# A minibinder against a Nitrosopumilaceae DUF1722 domain-containing protein

The site on this DUF1722 domain-containing protein from Nitrosopumilaceae posed a mixed chemical problem. Its helices displayed methionine, phenylalanine and leucine side chains among polar and charged ones, many of them basic. A binder had to cover a greasy surface while accommodating neighbors that are costly to take out of water.

Target sequence: MPNTKSFFHTEKHKISEKEIIEFVFQRFHEVKRINKIKNLISFHTANKYMLMAHDQNELKILGDIIASNKKIPFSEIIDEYENHLKLAMSKSPTTKTHTNVIMHIFGYFLKHLNRNEKQIFFDRLEQYRVGKTTLGKILFEINDVSYRFDNTYLASQTYFLLYSDIDSKPLFQPNNQRKYE

Starting minibinder, 64 residues: SLTPEERSHLELMIKIFKEDEINLPPEQVVQYMSDFVEKYGLGDKAEQLIRGEITTDEFLDAFE

Co-folded model of the target and the binder:
Amino acid sequence: MPNTKSFFHTEKHKISEKEIIEFVFQRFHEVKRINKIKNLISFHTANKYMLMAHDQNELKILGDIIASNKKIPFSEIIDEYENHLKLAMSKSPTTKTHTNVIMHIFGYFLKHLNRNEKQIFFDRLEQYRVGKTTLGKILFEINDVSYRFDNTYLASQTYFLLYSDIDSKPLFQPNNQRKYE
Amino acid sequence: SLTPEERSHLELMIKIFKEDEINLPPEQVVQYMSDFVEKYGLGDKAEQLIRGEITTDEFLDAFE
Repeated sequence: MPNTKSFFHTEKHKISEKEIIEFVFQRFHEVKRINKIKNLISFHTANKYMLMAHDQNELKILGDIIASNKKIPFSEIIDEYENHLKLAMSKSPTTKTHTNVIMHIFGYFLKHLNRNEKQIFFDRLEQYRVGKTTLGKILFEINDVSYRFDNTYLASQTYFLLYSDIDSKPLFQPNNQRKYE
Repeated sequence: SLTPEERSHLELMIKIFKEDEINLPPEQVVQYMSDFVEKYGLGDKAEQLIRGEITTDEFLDAFE
């Protein structure tokens, strides 16, 4: 959170598509500089849902490139990864691709949700799909849920940092009957 | 049979899965409907629906 906000230097918490692309490639160039497979895997893992929103087919290719690391020199792995990262980032996300990402993310929570909570999720998702709420608001709400279930993988996804609106309210209210003092 | 509220909720889920071409394995999509399909034993029908092997109407008729 602090590093992302510091990088973009914005008080509005809206990040342009150009700024997203610049952020992603700035982080990737650091991976190239370090020149270790561990750092590329960490980069790939942290950006899985961001990449899925941009181009799910290229996400699969990028994963396959990493999986071939034992058979190909790392310099070729990093070059091929960069080429496909450029292809993925050349596509802009759509309402449909973001909806697909959100469905993938919420799959981690399903077993922890009752019927009413699932209904709230789908009602909220429909509001996004028809333009009654914003992507940033629904993503902030979903990210709040991910912290409640201590899902480290989801909490580390740059997707939330890049697209979420930090002024949104939680999707499910915590114990709001708790009184101070 | 489904209550009107249950039917509306199930129809919304199906609408989202089909209209936005959600790219998840059918068995994972069915988990979103588990509250309904487990009660009626319709897991196989739900997978058929997601694969496009039956229509939404054919699936909803199975709840009668």

All structures and outcomes here came from computational prediction, and none was measured in an experiment.

In the starting model, binder helix 1 lay across target Phe122, the following loop ran past target Met103 and His104, and helix 2 reached target Leu110, Arg115 and Lys118. Each design made one mutation in the baseline, meaning the best binder so far, and was compared with it.

## The helices near target Arg115

Glu6→Gln, in helix 1, scored far below the starting design. The binder's glutamate had packed against target Arg115 and formed a salt bridge with it, whereas glutamine, similar in size but neutral, only grazed the arginine. Losing the charge pair was the likely cost in this sequence background.

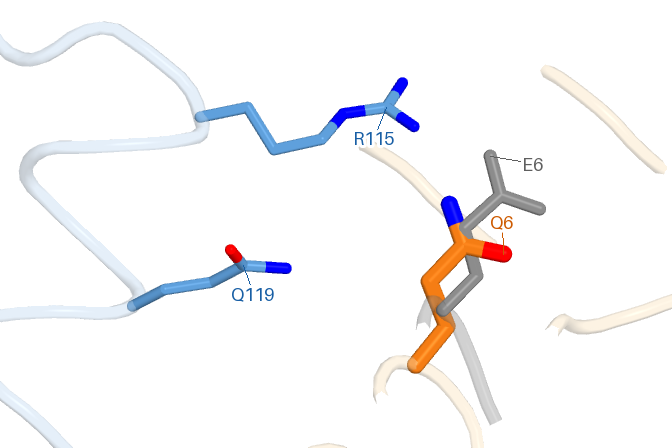
Glu6→Gln, with the old side chain in gray, the new one in orange, and target Arg115 and Gln119 in blue. The close-ups each come from a single predicted structure, whose polar contacts are dashed; the description keeps to bonds found in a majority of the models.

Phe36→Gln, in helix 2, came out far behind in the prediction. Neither side chain made more than slight contact with target Arg115. Elsewhere, binder Tyr32 gained packing against target Phe106, but binder Glu6 and Ile16 lost theirs against target Arg115 and Phe122, respectively. The phenylalanine may have helped to hold the binder's own helices in position.

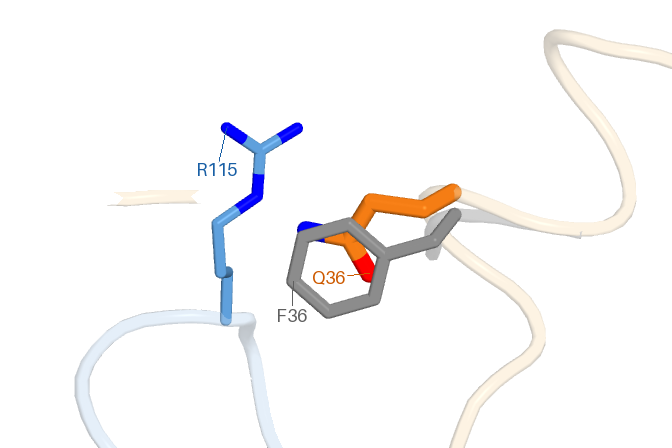
Phe36→Gln beside target Arg115.

## The loop at target Met103 and His104

Leu24→Ser, in the loop, was heavily disfavored by the calculation. Leucine had rested against target Met103 and His104, and with serine the binder could not be placed reliably on the target. A small polar side chain presumably could not replace that nonpolar cover.

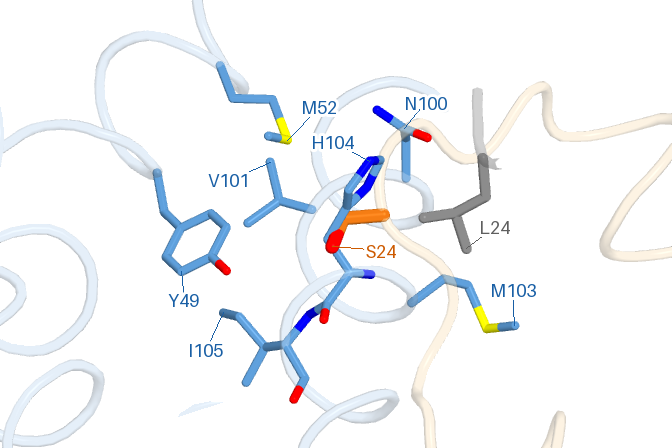
Leu24→Ser laid onto the earlier design's pose, with target residues including Asn100, Met103 and His104.

Leu24→Gln, at the same loop position, scored far below the baseline. Leucine's packing gave way to backbone hydrogen bonds with target Gln56 and His104, and the binder shifted. Binder His9 and Met13 found new contacts, but Glu6 lost its hold on target Arg115 and binder Ile16 left target Phe122. This suggested that leucine helped to seat the whole binder.

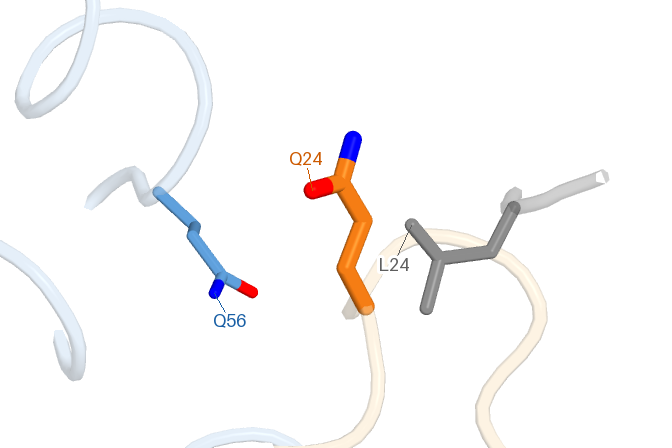
Leu24→Gln near target Gln56, with the old binder laid onto the new pose.

## The loop and its flanking helices

Gln28→Thr, early in helix 2, came out ahead in the prediction and was carried forward. Glutamine had made no consistent contact, while threonine lightly touched target Met103, Gly107 and Leu110. Binder His9 gained a hydrogen bond to target Gln119, binder Ile16 traded target Leu125 for Met103, and binder Glu21 reached target Thr97. Binder Lys15 lost its salt bridge to target Glu126, and binder Asp20 its packing against target Lys96. The short, branched side chain may have fitted more closely here, though no single contact explained the gain.

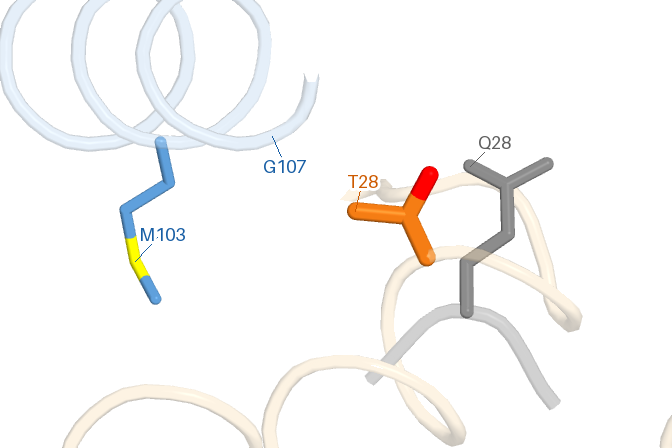
Gln28→Thr with target Met103 and Gly107.

Glu19→Asp, near the end of helix 1, scored below the new baseline. Glutamate had formed a salt bridge with target Arg129. The shorter aspartate instead packed and paired with target Lys96, and binder Glu21 lost contact with target Thr97. Since the charge was unchanged, reach and choice of partner appeared to matter.

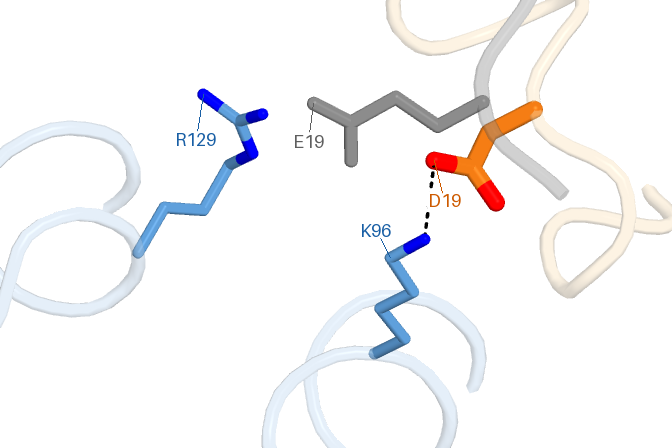
Glu19→Asp with target Lys96 and Arg129.

Gln31→Leu, in helix 2, was favored by the calculation and joined Thr28 in the baseline. Glutamine had only brushed target Leu110 and Lys111, whereas leucine packed against target Leu110, a nonpolar match that plausibly drove the gain. Binder Lys15 and Ile16 recovered their contacts with target Glu126 and Leu125, and binder Glu19 added a backbone hydrogen bond to target Lys96. Some packing was lost in exchange, including that of binder Pro25 against target His104.

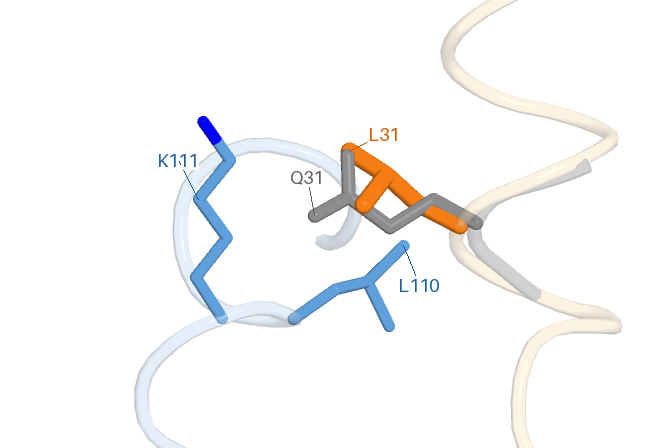
Gln31→Leu beside target Leu110 and Lys111.

With Glu19→Arg in helix 1, the design was expected to be a much weaker binder. Glutamate had provided a salt bridge to target Arg129 and a backbone hydrogen bond to target Lys96, while the arginine variant had no dependable docking arrangement. Repulsion from these basic residues was a likely cause.

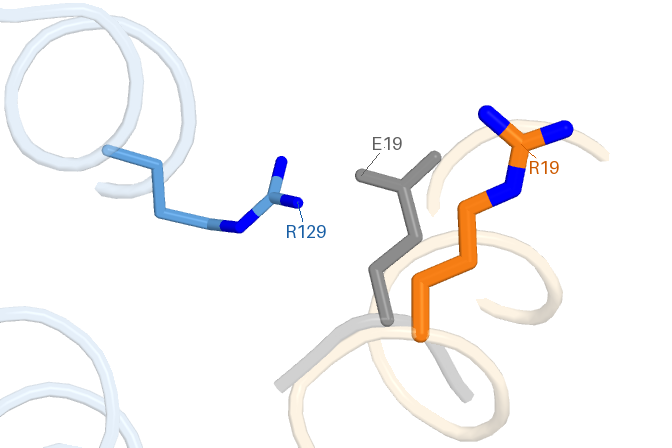
Glu19→Arg with target Arg129.

Leu24→Gln, now made alongside Thr28 and Leu31, came out far behind the baseline. This time glutamine kept the loop's packing against target Met103 and His104 and added hydrogen bonds to target Asn100 and His104, with further packing gained elsewhere. The contacts alone did not explain the result. One reading, consistent with both serine and glutamine here, was that a polar group cost more to bury than its hydrogen bonds repaid.

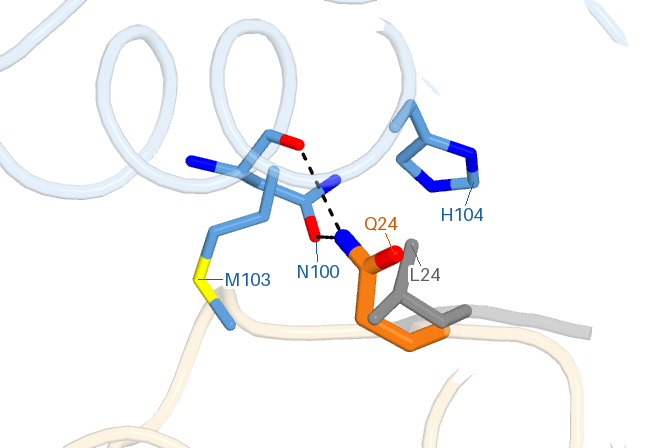
Leu24→Gln with target Asn100, Met103 and His104.

## Helix 2 along target Leu110, Arg115 and Lys118

The calculation strongly disfavored Asp35→Arg in helix 2. Aspartate had lain against target Arg115 and formed a salt bridge with target Lys118, but arginine found no stable partner. Binder Glu6 also lost its salt bridge, and binder Ile16 and Tyr32 lost packing against target Phe122 and Phe121, respectively. A long, positive side chain facing this basic patch probably disturbed the surrounding interface.

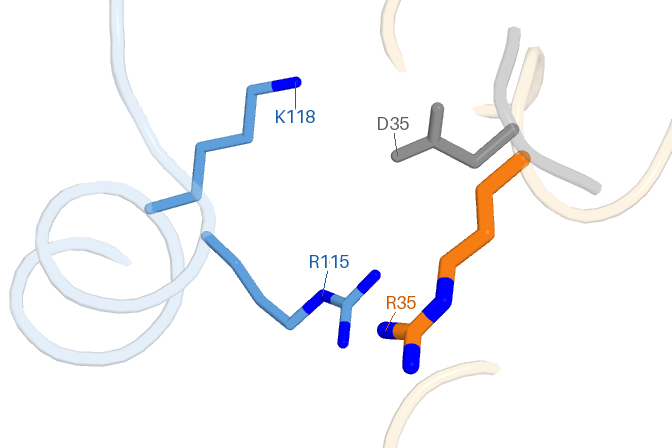
Asp35→Arg with target Arg115 and Lys118.

Leu31→Ser, in helix 2, scored about level with the baseline, so leucine stayed. Packing against target Leu110 dwindled to glancing contact with target Leu110 and Lys118. That this cost so little weakened the idea that packing alone had put leucine ahead of glutamine. Removing the glutamine may have been part of the benefit.

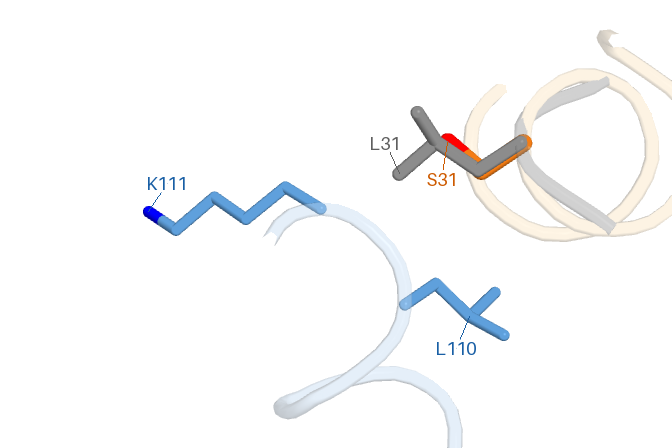
Leu31→Ser beside target Leu110 and Lys111.

Lys39→Asp, farther along helix 2, fell far behind in the prediction. Lysine had sat close to the like charge of target Arg115, so an acid might have seemed a better match, yet the variant could not be docked with any certainty. The target contacts offered no explanation. Aspartate is a poor helix former and may also have been repelled by the binder's own Asp35 and Glu38.

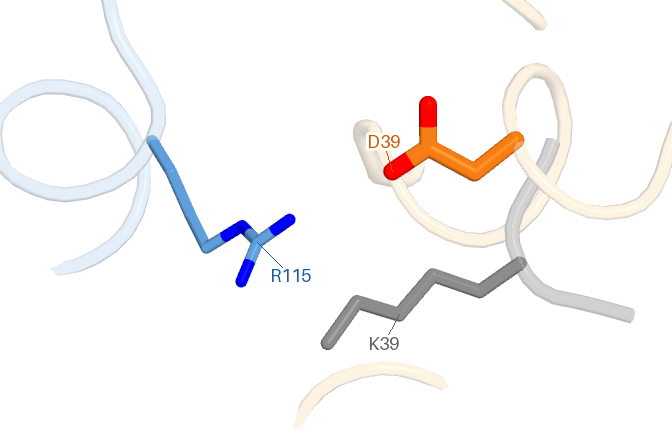
Lys39→Asp laid onto the earlier design's pose, near target Arg115.

## The loop backbone and the surface around target Phe122

Asn23→Asp, in the loop, was neither favored nor disfavored and was not kept. Both residues packed against target Gln56 and made backbone hydrogen bonds with target Gln56, Asn100 and His104. The position seemed to work largely through its main chain, which a side chain of similar shape left undisturbed.

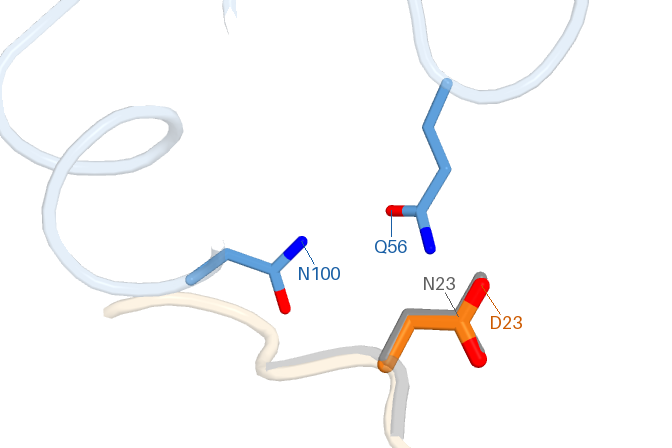
Asn23→Asp with target Gln56 and Asn100.

Ile16→Arg, in helix 1, gave a design expected to bind much more weakly. Isoleucine had nestled against target Phe122, Leu125 and Arg129. Arginine gained a salt bridge to target Glu126, but gave up the phenylalanine contact and brought its charge close to target Arg129. Binder Lys15 lost its own bridge to target Glu126, and binder Asp20 its hydrogen bond to target Thr99. The new charge pair apparently just displaced an existing one, at the expense of nonpolar packing.

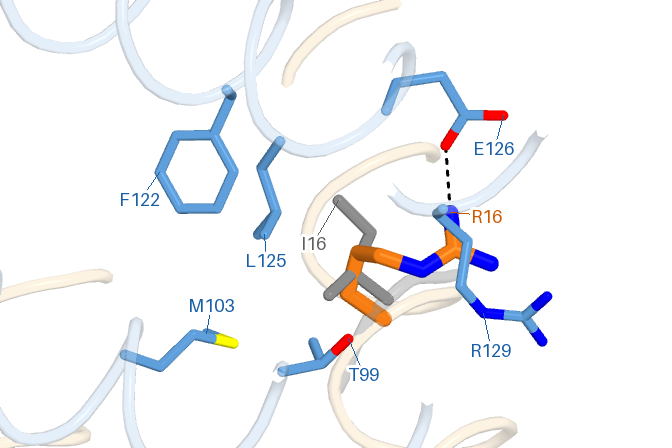
Ile16→Arg among target residues including Phe122, Leu125, Glu126 and Arg129.

Tyr32→Leu, in helix 2, scored below the baseline. Tyrosine had hydrogen-bonded to the backbone of target Met103 and packed against target Met103, Leu110, Phe121 and Phe122. Leucine retained only target Leu110 and Phe122, and binder Ile16 lost its packing against the latter. A smaller aliphatic group seemed to replace only part of what the ring and its hydroxyl supplied.

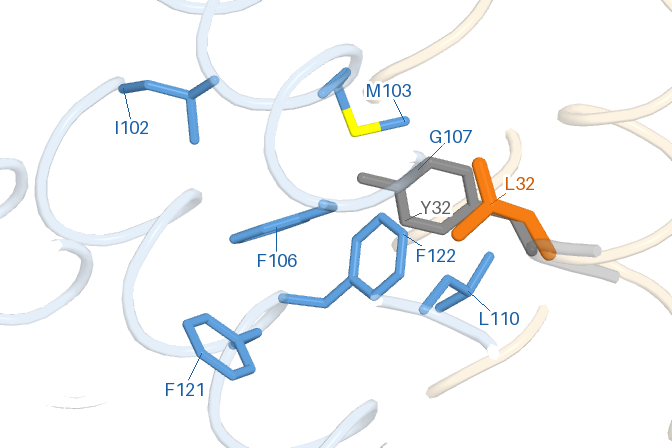
Tyr32→Leu among target residues including Met103, Leu110, Phe121 and Phe122.

Leu12→Phe, in helix 1, was strongly disfavored by the calculation. Both side chains lay against target Phe122 and Glu126, but the neighboring contacts changed. Binder His9 came off target Gln119, binder Lys15 lost its salt bridge, and binder Ile16 exchanged target Phe122 for Met103. The larger ring probably crowded this face of the helix, and a new contact between binder Glu21 and target Lys96 did not compensate.

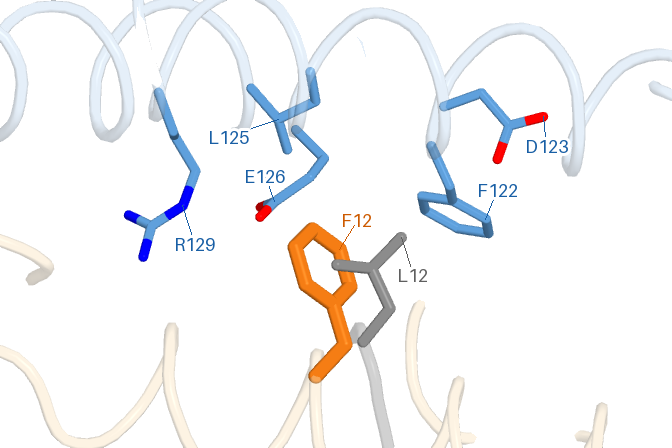
Leu12→Phe with target residues including Phe122, Asp123 and Glu126.

## The acids facing target Arg115 and Lys118

Glu6→Gln, made in helix 1 of the baseline carrying Thr28 and Leu31, came out about even and was not adopted. As before, packing and a salt bridge with target Arg115 shrank to a faint touch. Here binder Lys39 also ceased to sit near that arginine, which may have offset the loss. The contrast with the large drop in the starting design suggested that the value of this salt bridge depended on the rest of the binder.

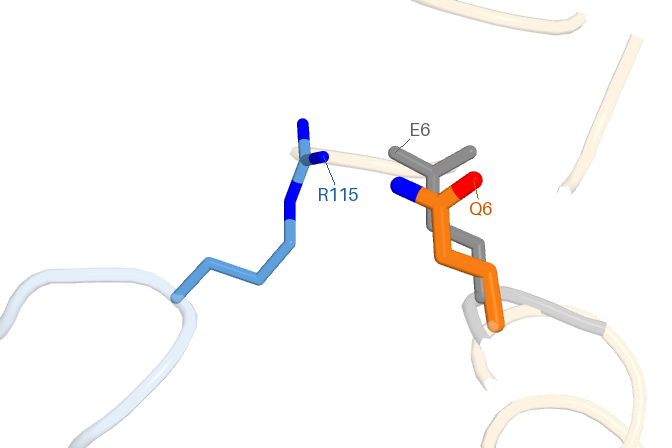
Glu6→Gln beside target Arg115.

Asp35→Gln, in helix 2, scored about the same as the baseline, which stayed unchanged. Glutamine kept the packing against target Arg115 but lost the salt bridge to target Lys118, and binder Ser34 lost its hydrogen bond to that lysine. Taken with the arginine variant, this implied that avoiding a bulky positive residue mattered more here than keeping a negative one.

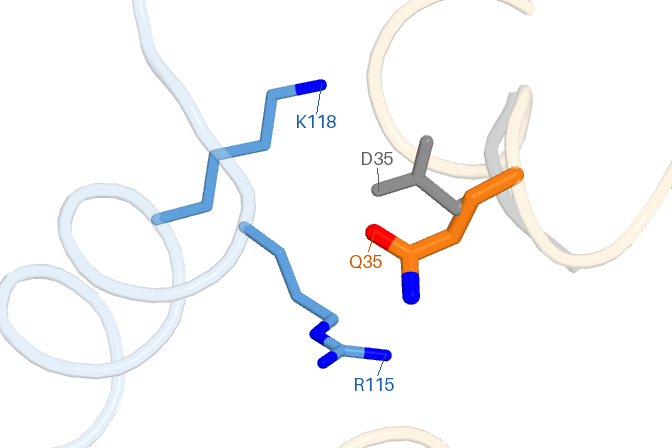
Asp35→Gln with target Arg115 and Lys118.

## The whole interface

The best design carried Gln28→Thr and Gln31→Leu. It scored far above the start, and its interface was predicted with confidence.

Final sequence: SLTPEERSHLELMIKIFKEDEINLPPETVVLYMSDFVEKYGLGDKAEQLIRGEITTDEFLDAFE

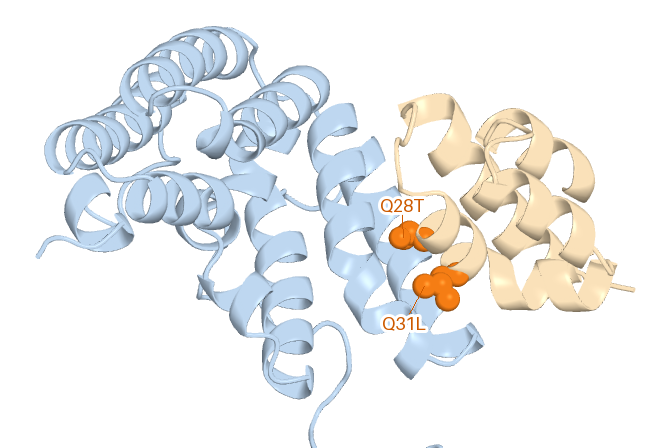
The whole final complex, with the target in pale blue, the binder in pale orange, and the side chains that differ from the start as orange spheres.

The predictions favored a closely fitted nonpolar center over target Met103 and Phe122. On the binder, that meant leucine at 12, isoleucine at 16, leucine at 24, and tyrosine at 32 for both packing and a hydrogen bond. Binder His9, Met13, Phe17, Asp20 and Ile22 also lined the interface but were not varied. In helix 2, threonine was preferred to glutamine at 28, and leucine to glutamine at 31, where serine did about as well as leucine.

At the rim, the predictions favored glutamate at binder position 19, long enough to reach target Arg129. In the final background, either Glu6 or Asp35 of the binder could become glutamine with little change, although Glu6 had mattered greatly at the start. Binder position 23 accepted asparagine or aspartate.

The calculations argued against arginine at binder positions 16, 19 and 35, a polar residue at 24, and a bulkier ring at 12. They also favored keeping binder Phe36 and Lys39, which made little direct contact with the target but may have supported the shape that presented the other side chains to it.